Target, a DUF2528 family protein from Pseudomonas: MNEQTSVEPSNPAAPAVPNIKRFLVKDDWKDYQVTLEVNLDRLTVERAEMINGFWTDAEDRKDEESGDVIRTVIRLAGQEVIGEMLENRGAHFTPTCNRYPAQSATMKLHSGEGWGGESEGDDYGWCGIRVIGADVQPPNFEELSLTEISQ

Starting minibinder, 73 residues: SEELVEQHMNSESYREILEVKYEEARAAGDDERAAEAARRLARAEASIEGIERYFAENGLDLEEGKRRINARR

The site on the target combines helical residues (Arg47, Met50, Phe54, Glu113, Gly114) with loop residues (Gly116, Gly117, Glu118, Trp126). The binder meets it mainly through helix 1, with further contacts from helix 2 and its last residue. Every statement about binding rests on a computed score for a modelled structure, and nothing is measured. All substitutions are made in the best binder so far, called the incumbent.

## Design 1

What do E16K and K21M, both in helix 1, do to the starting binder?

Prediction: Predicted affinity is far lower, with no reliable pose. Binder Glu16 only grazes target Met50, while Lys21 hydrogen-bonds to the backbone of target Gly116 and rests against Trp126. Either the charge reversal or the lost bond could be responsible.

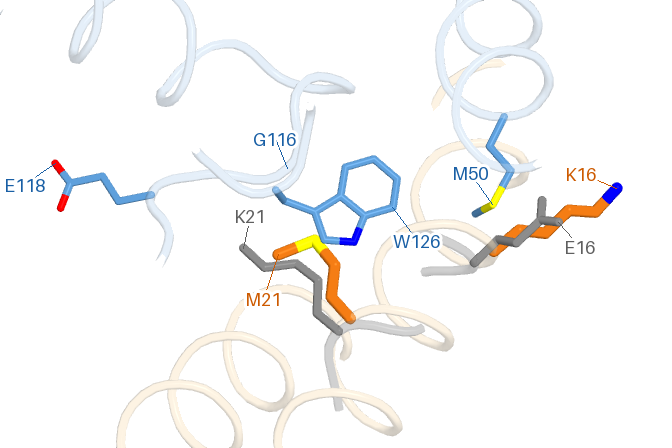
K21M and E16K near target Met50, Gly116 and Trp126, with old side chains gray, new ones orange and target residues blue. These views use one predicted model apiece and draw its polar contacts as dashes; the text goes by what most predictions agree on, which may be fewer bonds.

## Design 2

How does S13K in helix 1 fare?

Prediction: Predicted binding is improved, making this the incumbent. Like serine, the lysine lies against target Phe54, but it adds hydrogen bonds to the backbone of target Gly53 and Phe54, probably thanks to its longer reach.

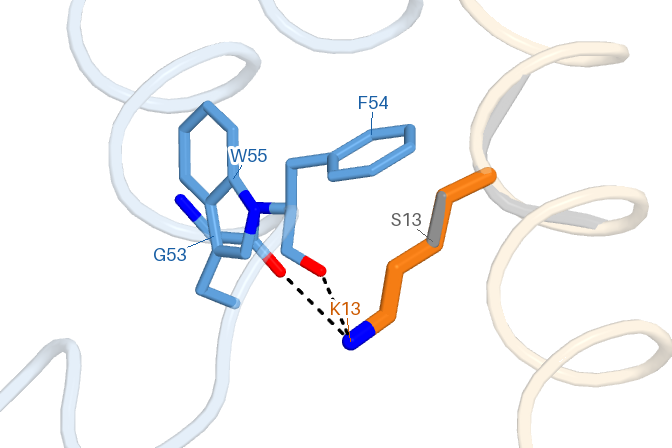
S13K beside target Gly53, Phe54 and Trp55.

## Design 3

What follows from Y14S in helix 1?

Prediction: It is predicted to destabilize the complex greatly, and the binder's placement becomes uncertain. Binder Tyr14 covers target Glu113 and Gly117, a surface that serine is probably too small to span.

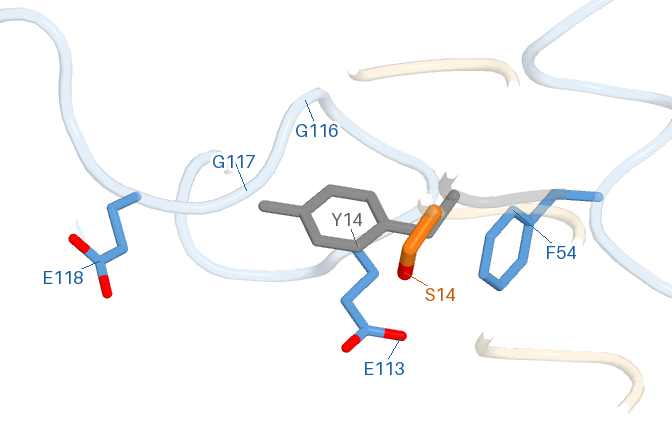
Y14S overlaid on the earlier pose, near target Glu113 and Gly117.

## Design 4

How does Y14Q fare together with V20M?

Prediction: Predicted affinity decreases sharply, and no dependable pose emerges. Glutamine removes the ring lying on target Glu113 and Gly117, while methionine replaces the valine touching target Met50. Design 3 makes the ring a suspect, but the effects are not separated.

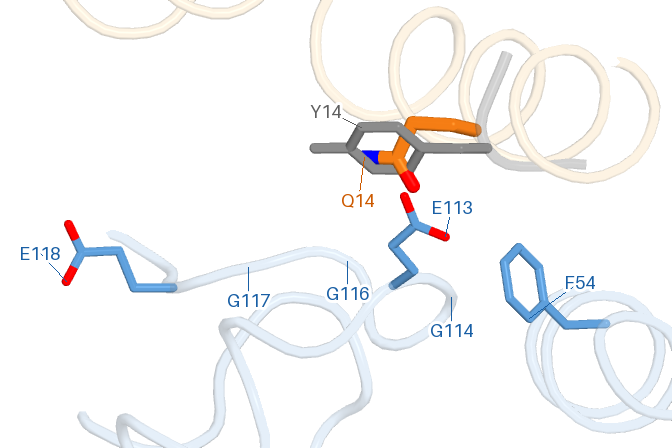
Y14Q near target Glu113, Gly116 and Gly117.

## Design 5

What happens with K13Y and, in helix 2, R40Y?

Prediction: The design is far inferior by the score and cannot be placed reliably. It gives up the lysine that bonds to the target backbone and the arginine that forms a salt bridge with target Glu118. Either loss may matter.

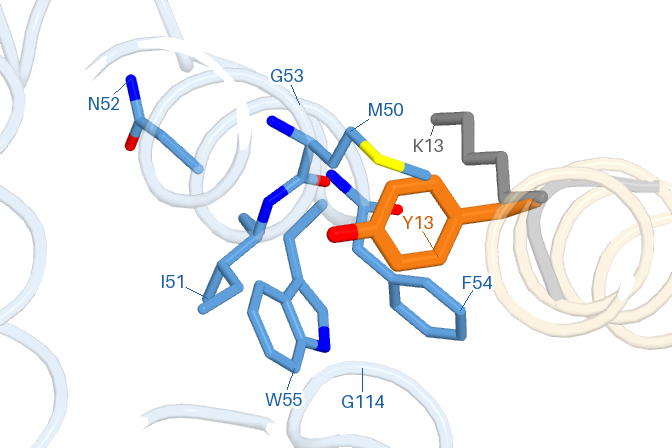
K13Y overlaid on the earlier pose, near target Gly53 and Phe54.

## Design 6

What is the effect of Y14F?

Prediction: Predicted binding is essentially unchanged, and the incumbent stays. Phenylalanine keeps the contacts with target Glu113 and Gly117, suggesting that the ring matters more than the hydroxyl. Binder Arg33 loses a salt bridge to target Glu120 at no evident cost.

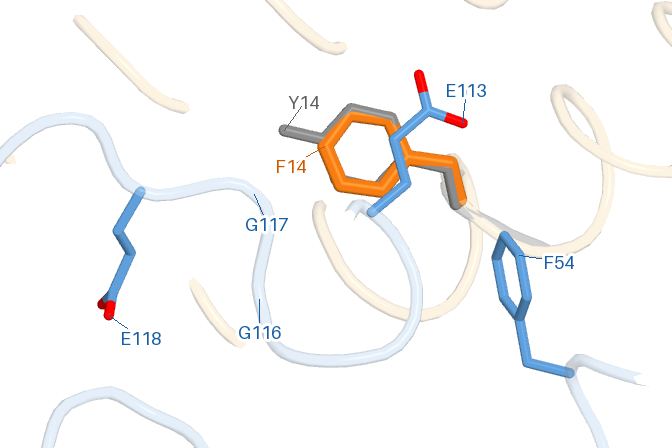
Y14F beside target Glu113 and Gly117.

## Design 7

How do K13G and V20F, both in helix 1, compare with the incumbent?

Prediction: Predicted affinity is higher, and both are carried forward. Binder Gly13 gives up the lysine's hydrogen bonds and hardly reaches target Phe54. However, where valine meets only target Met50, phenylalanine also reaches Glu46 and Trp126, and binder Glu24 gains a hydrogen bond to that tryptophan. Broader packing plausibly outweighs the lost bonds, though neither substitution is tested alone.

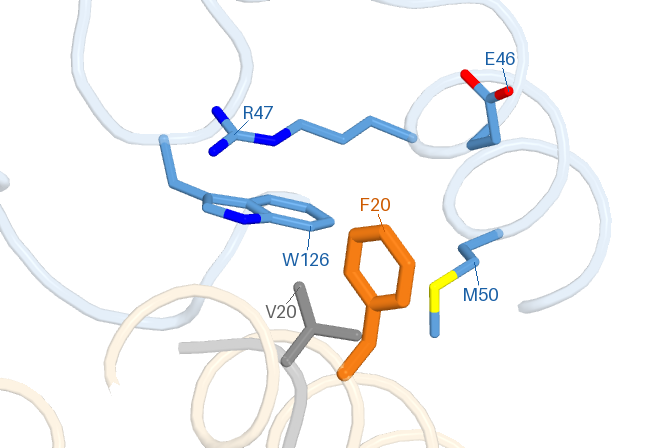
V20F among target Glu46, Arg47, Met50 and Trp126.

## Design 8

What does K21M do when paired with A37L in helix 2?

Prediction: The pair is predicted to stabilize the complex and joins the incumbent. Binder Lys21 hydrogen-bonds to target Gly116 and forms salt bridges with Glu118 and Glu120. Methionine trades these for packing against target Gly116 and Glu118, still touching Trp126.

Binder Tyr14 gains a backbone hydrogen bond to target Gly116, and binder Arg33 switches from target Glu120 to Glu118, which is no longer close to the like charge of binder Glu36. Position 37 makes no lasting target contact before or after, but an indirect contribution remains possible.

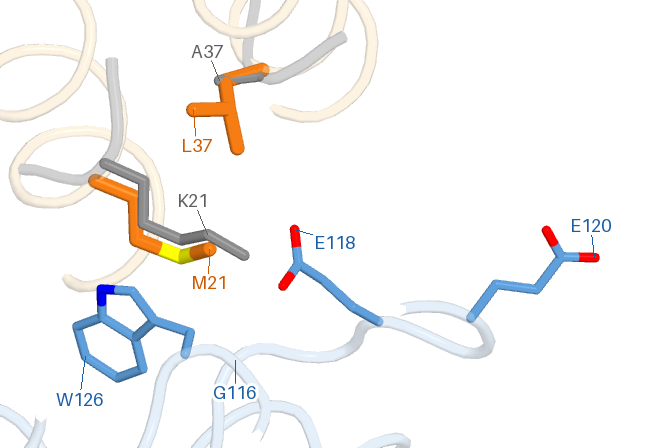
K21M and A37L with target Gly116, Glu118, Glu120 and Trp126.

## Design 9

What comes of Y14F combined with S47I in helix 2?

Prediction: Predicted binding is greatly reduced. Binder Tyr14 packs against target Glu113, Gly116 and Gly117 and bonds to both glycine backbones, whereas this phenylalanine merely brushes target Phe54 and Gly114. Binder Met21 and Arg33 also lose contact with target Glu118. Neither residue at binder position 47 steadily touches the target.

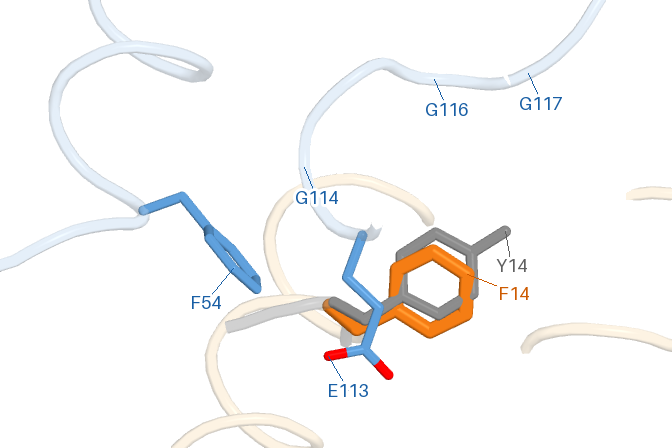
Y14F near target Phe54, Gly114, Gly116 and Gly117.

## Design 10

What does S47I do alone?

Prediction: Predicted affinity is far lower, with no trustworthy pose. Contacts do not explain this, since binder Ser47 has no steady target partner. The bulkier, branched isoleucine may disturb the binder's own fold.

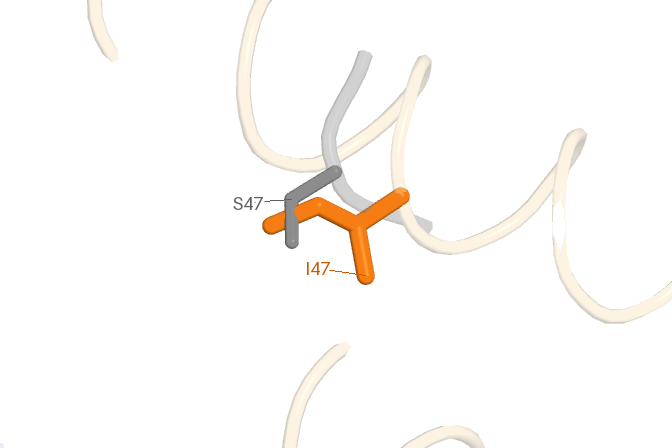
S47I, with no target residue near enough to draw.

## Design 11

How do F20W and, in helix 3, N70D fare?

Prediction: By the score they are far inferior, and the pose is unresolved. Tryptophan may be too large for the space that binder Phe20 fills among target Glu46, Arg47, Met50 and Trp126. Alternatively, the added charge may matter, although binder Asn70 only skims target Thr56.

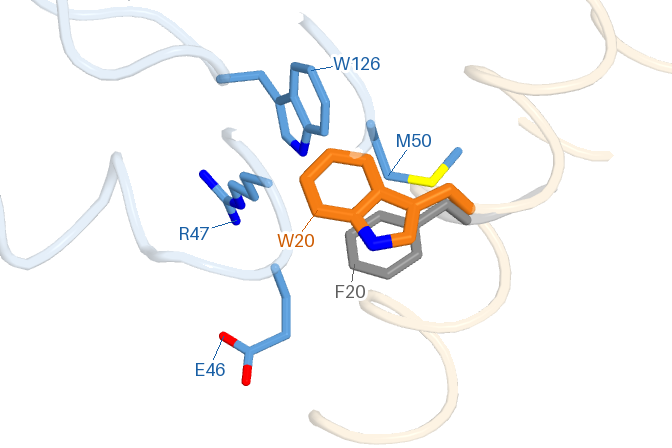
F20W overlaid on the earlier pose, among target Glu46, Arg47, Met50 and Trp126.

## Design 12

What happens with E24D in helix 1 and R33Y in helix 2?

Prediction: Predicted affinity decreases steeply, leaving no credible pose. Aspartate keeps the charge of binder Glu24 but may fall short of its target partners, Arg47 and Trp126. Tyrosine cannot replace the arginine's salt bridge to target Glu118.

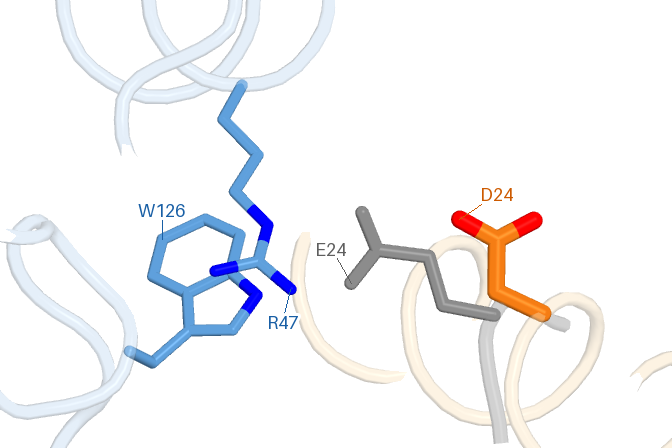
E24D overlaid on the earlier pose, beside target Arg47 and Trp126.

## Design 13

What is the effect of Y14E with M21K?

Prediction: Together they are predicted to destabilize the complex severely, and placement is uncertain. Lysine at binder position 21 is tolerated in earlier incumbents, so suspicion falls on the glutamate, which removes the ring and brings a like charge toward target Glu113.

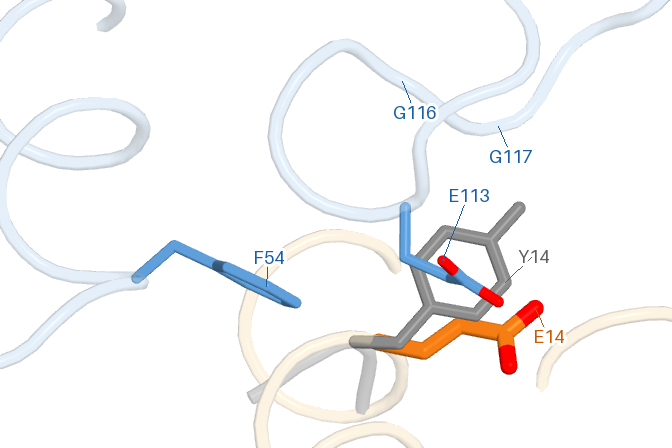
Y14E overlaid on the earlier pose, near target Glu113, Gly116 and Gly117.

## Design 14

How does the pair E16M and M21F fare?

Prediction: Predicted binding is much reduced, without a settled pose. A rigid ring may not fit where flexible binder Met21 meets target Gly116, Glu118 and Trp126. Losing the charge of binder Glu16, at the edge of target Met50, could also contribute.

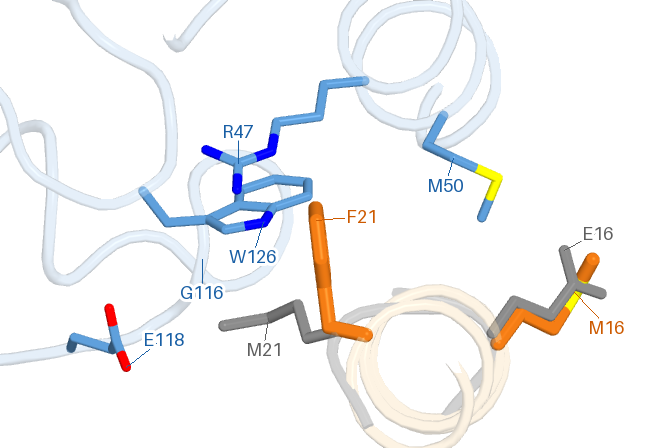
M21F and E16M with target Met50, Gly116, Glu118 and Trp126.

## Design 15

What does Y14F alone do in the present incumbent?

Prediction: Predicted affinity is about the same, so tyrosine stays. Phenylalanine loses the backbone hydrogen bonds but still covers target Glu113, Gly116 and Gly117. Binder Arg40 exchanges its salt bridge to target Glu118 for a backbone bond to Gly117. With design 10, this points to S47I as the liability in design 9.

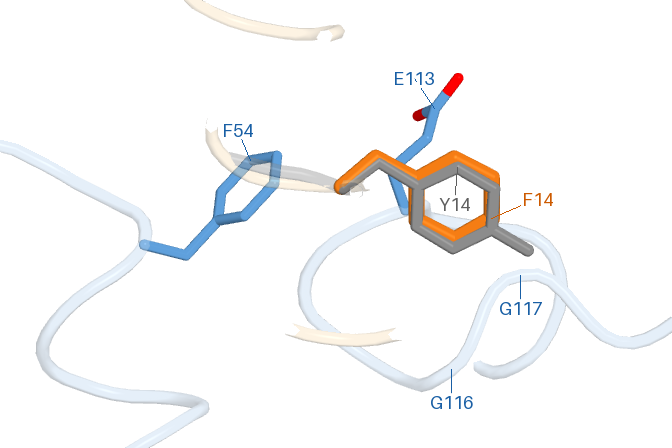
Y14F beside target Glu113, Gly116 and Gly117.

## Design 16

What follows from E24S with R33F?

Prediction: This design is far inferior by the score, and its docking is unreliable. Both substitutions remove salt-bridge partners, for target Arg47 and Glu118 respectively. Charge pairing therefore seems important, though the share of each bridge is unknown.

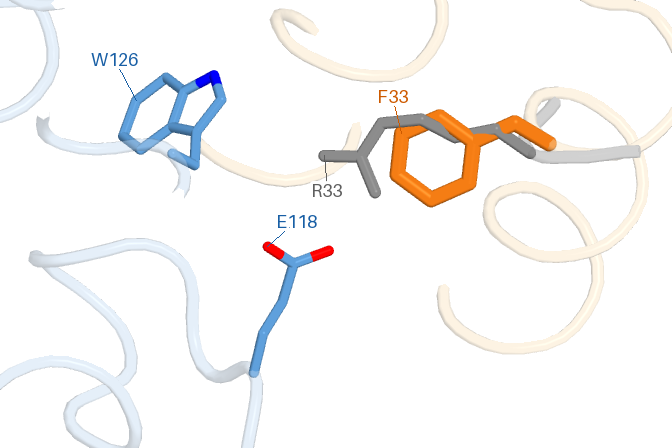
R33F overlaid on the earlier pose, near target Glu118 and Trp126.

## Design 17

How does E16L fare alone?

Prediction: Predicted affinity is much lower. Leucine, like glutamate, scarcely meets target Met50, so local contacts offer no explanation. Binder Ile17 gains contact with target Phe54 and Gly114, while binder Tyr14 loses its hold on target Glu113 and Gly116, suggesting that helix 1 shifts.

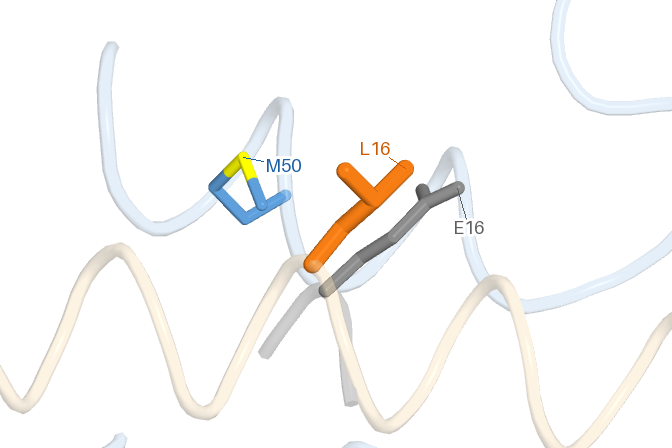
E16L near target Met50.

## Design 18

What happens when M21F accompanies R40E?

Prediction: Predicted binding is sharply reduced, and no clear pose is found. Glutamate turns the attraction between binder Arg40 and target Glu118 into likely repulsion, while phenylalanine may crowd the methionine's place beside target Trp126. Neither is isolated.

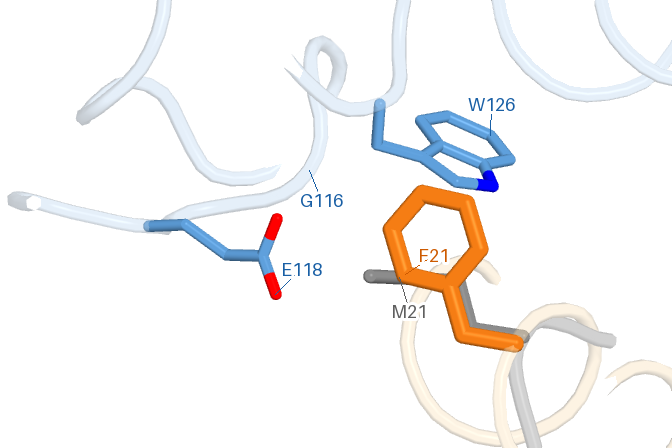
M21F overlaid on the earlier pose, near target Gly116, Glu118 and Trp126.

## What the predictions favor

The best overall is design 8, which carries S13G, V20F, K21M and A37L relative to the start: SEELVEQHMNSEGYREILEFMYEEARAAGDDERAAELARRLARAEASIEGIERYFAENGLDLEEGKRRINARR

Its predicted affinity is far higher than the starting binder's, and its interface is modelled with confidence.

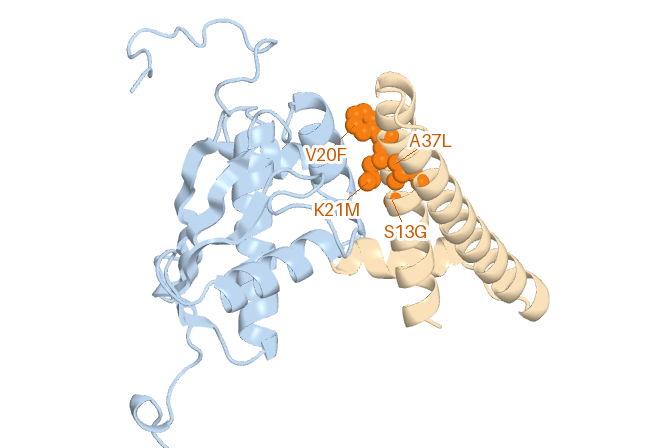
The final complex, with the target pale blue, the binder pale orange and side chains that differ from the start as orange spheres.

The predictions favor a largely nonpolar face on helix 1. Binder position 14 needs an aromatic ring, tyrosine or phenylalanine, over target Glu113, Gly116 and Gly117. Binder Ile17 and Phe20 pack against target Met50 and Trp126, and flexible binder Met21 lies against target Gly116, Glu118 and Trp126. Complementary charges border this face: binder Glu24 pairs with target Arg47, and binder Arg33 and Arg40 with target Glu118.

In the binder, the predictions disfavor serine at 14, leucine at 16 and isoleucine at 47, even though the last two positions make little or no target contact. On the weaker evidence of paired substitutions, they also argue against glutamine or glutamate at 14, tryptophan at 20, phenylalanine at 21, and shortening, neutralizing or reversing the salt-bridging side chains.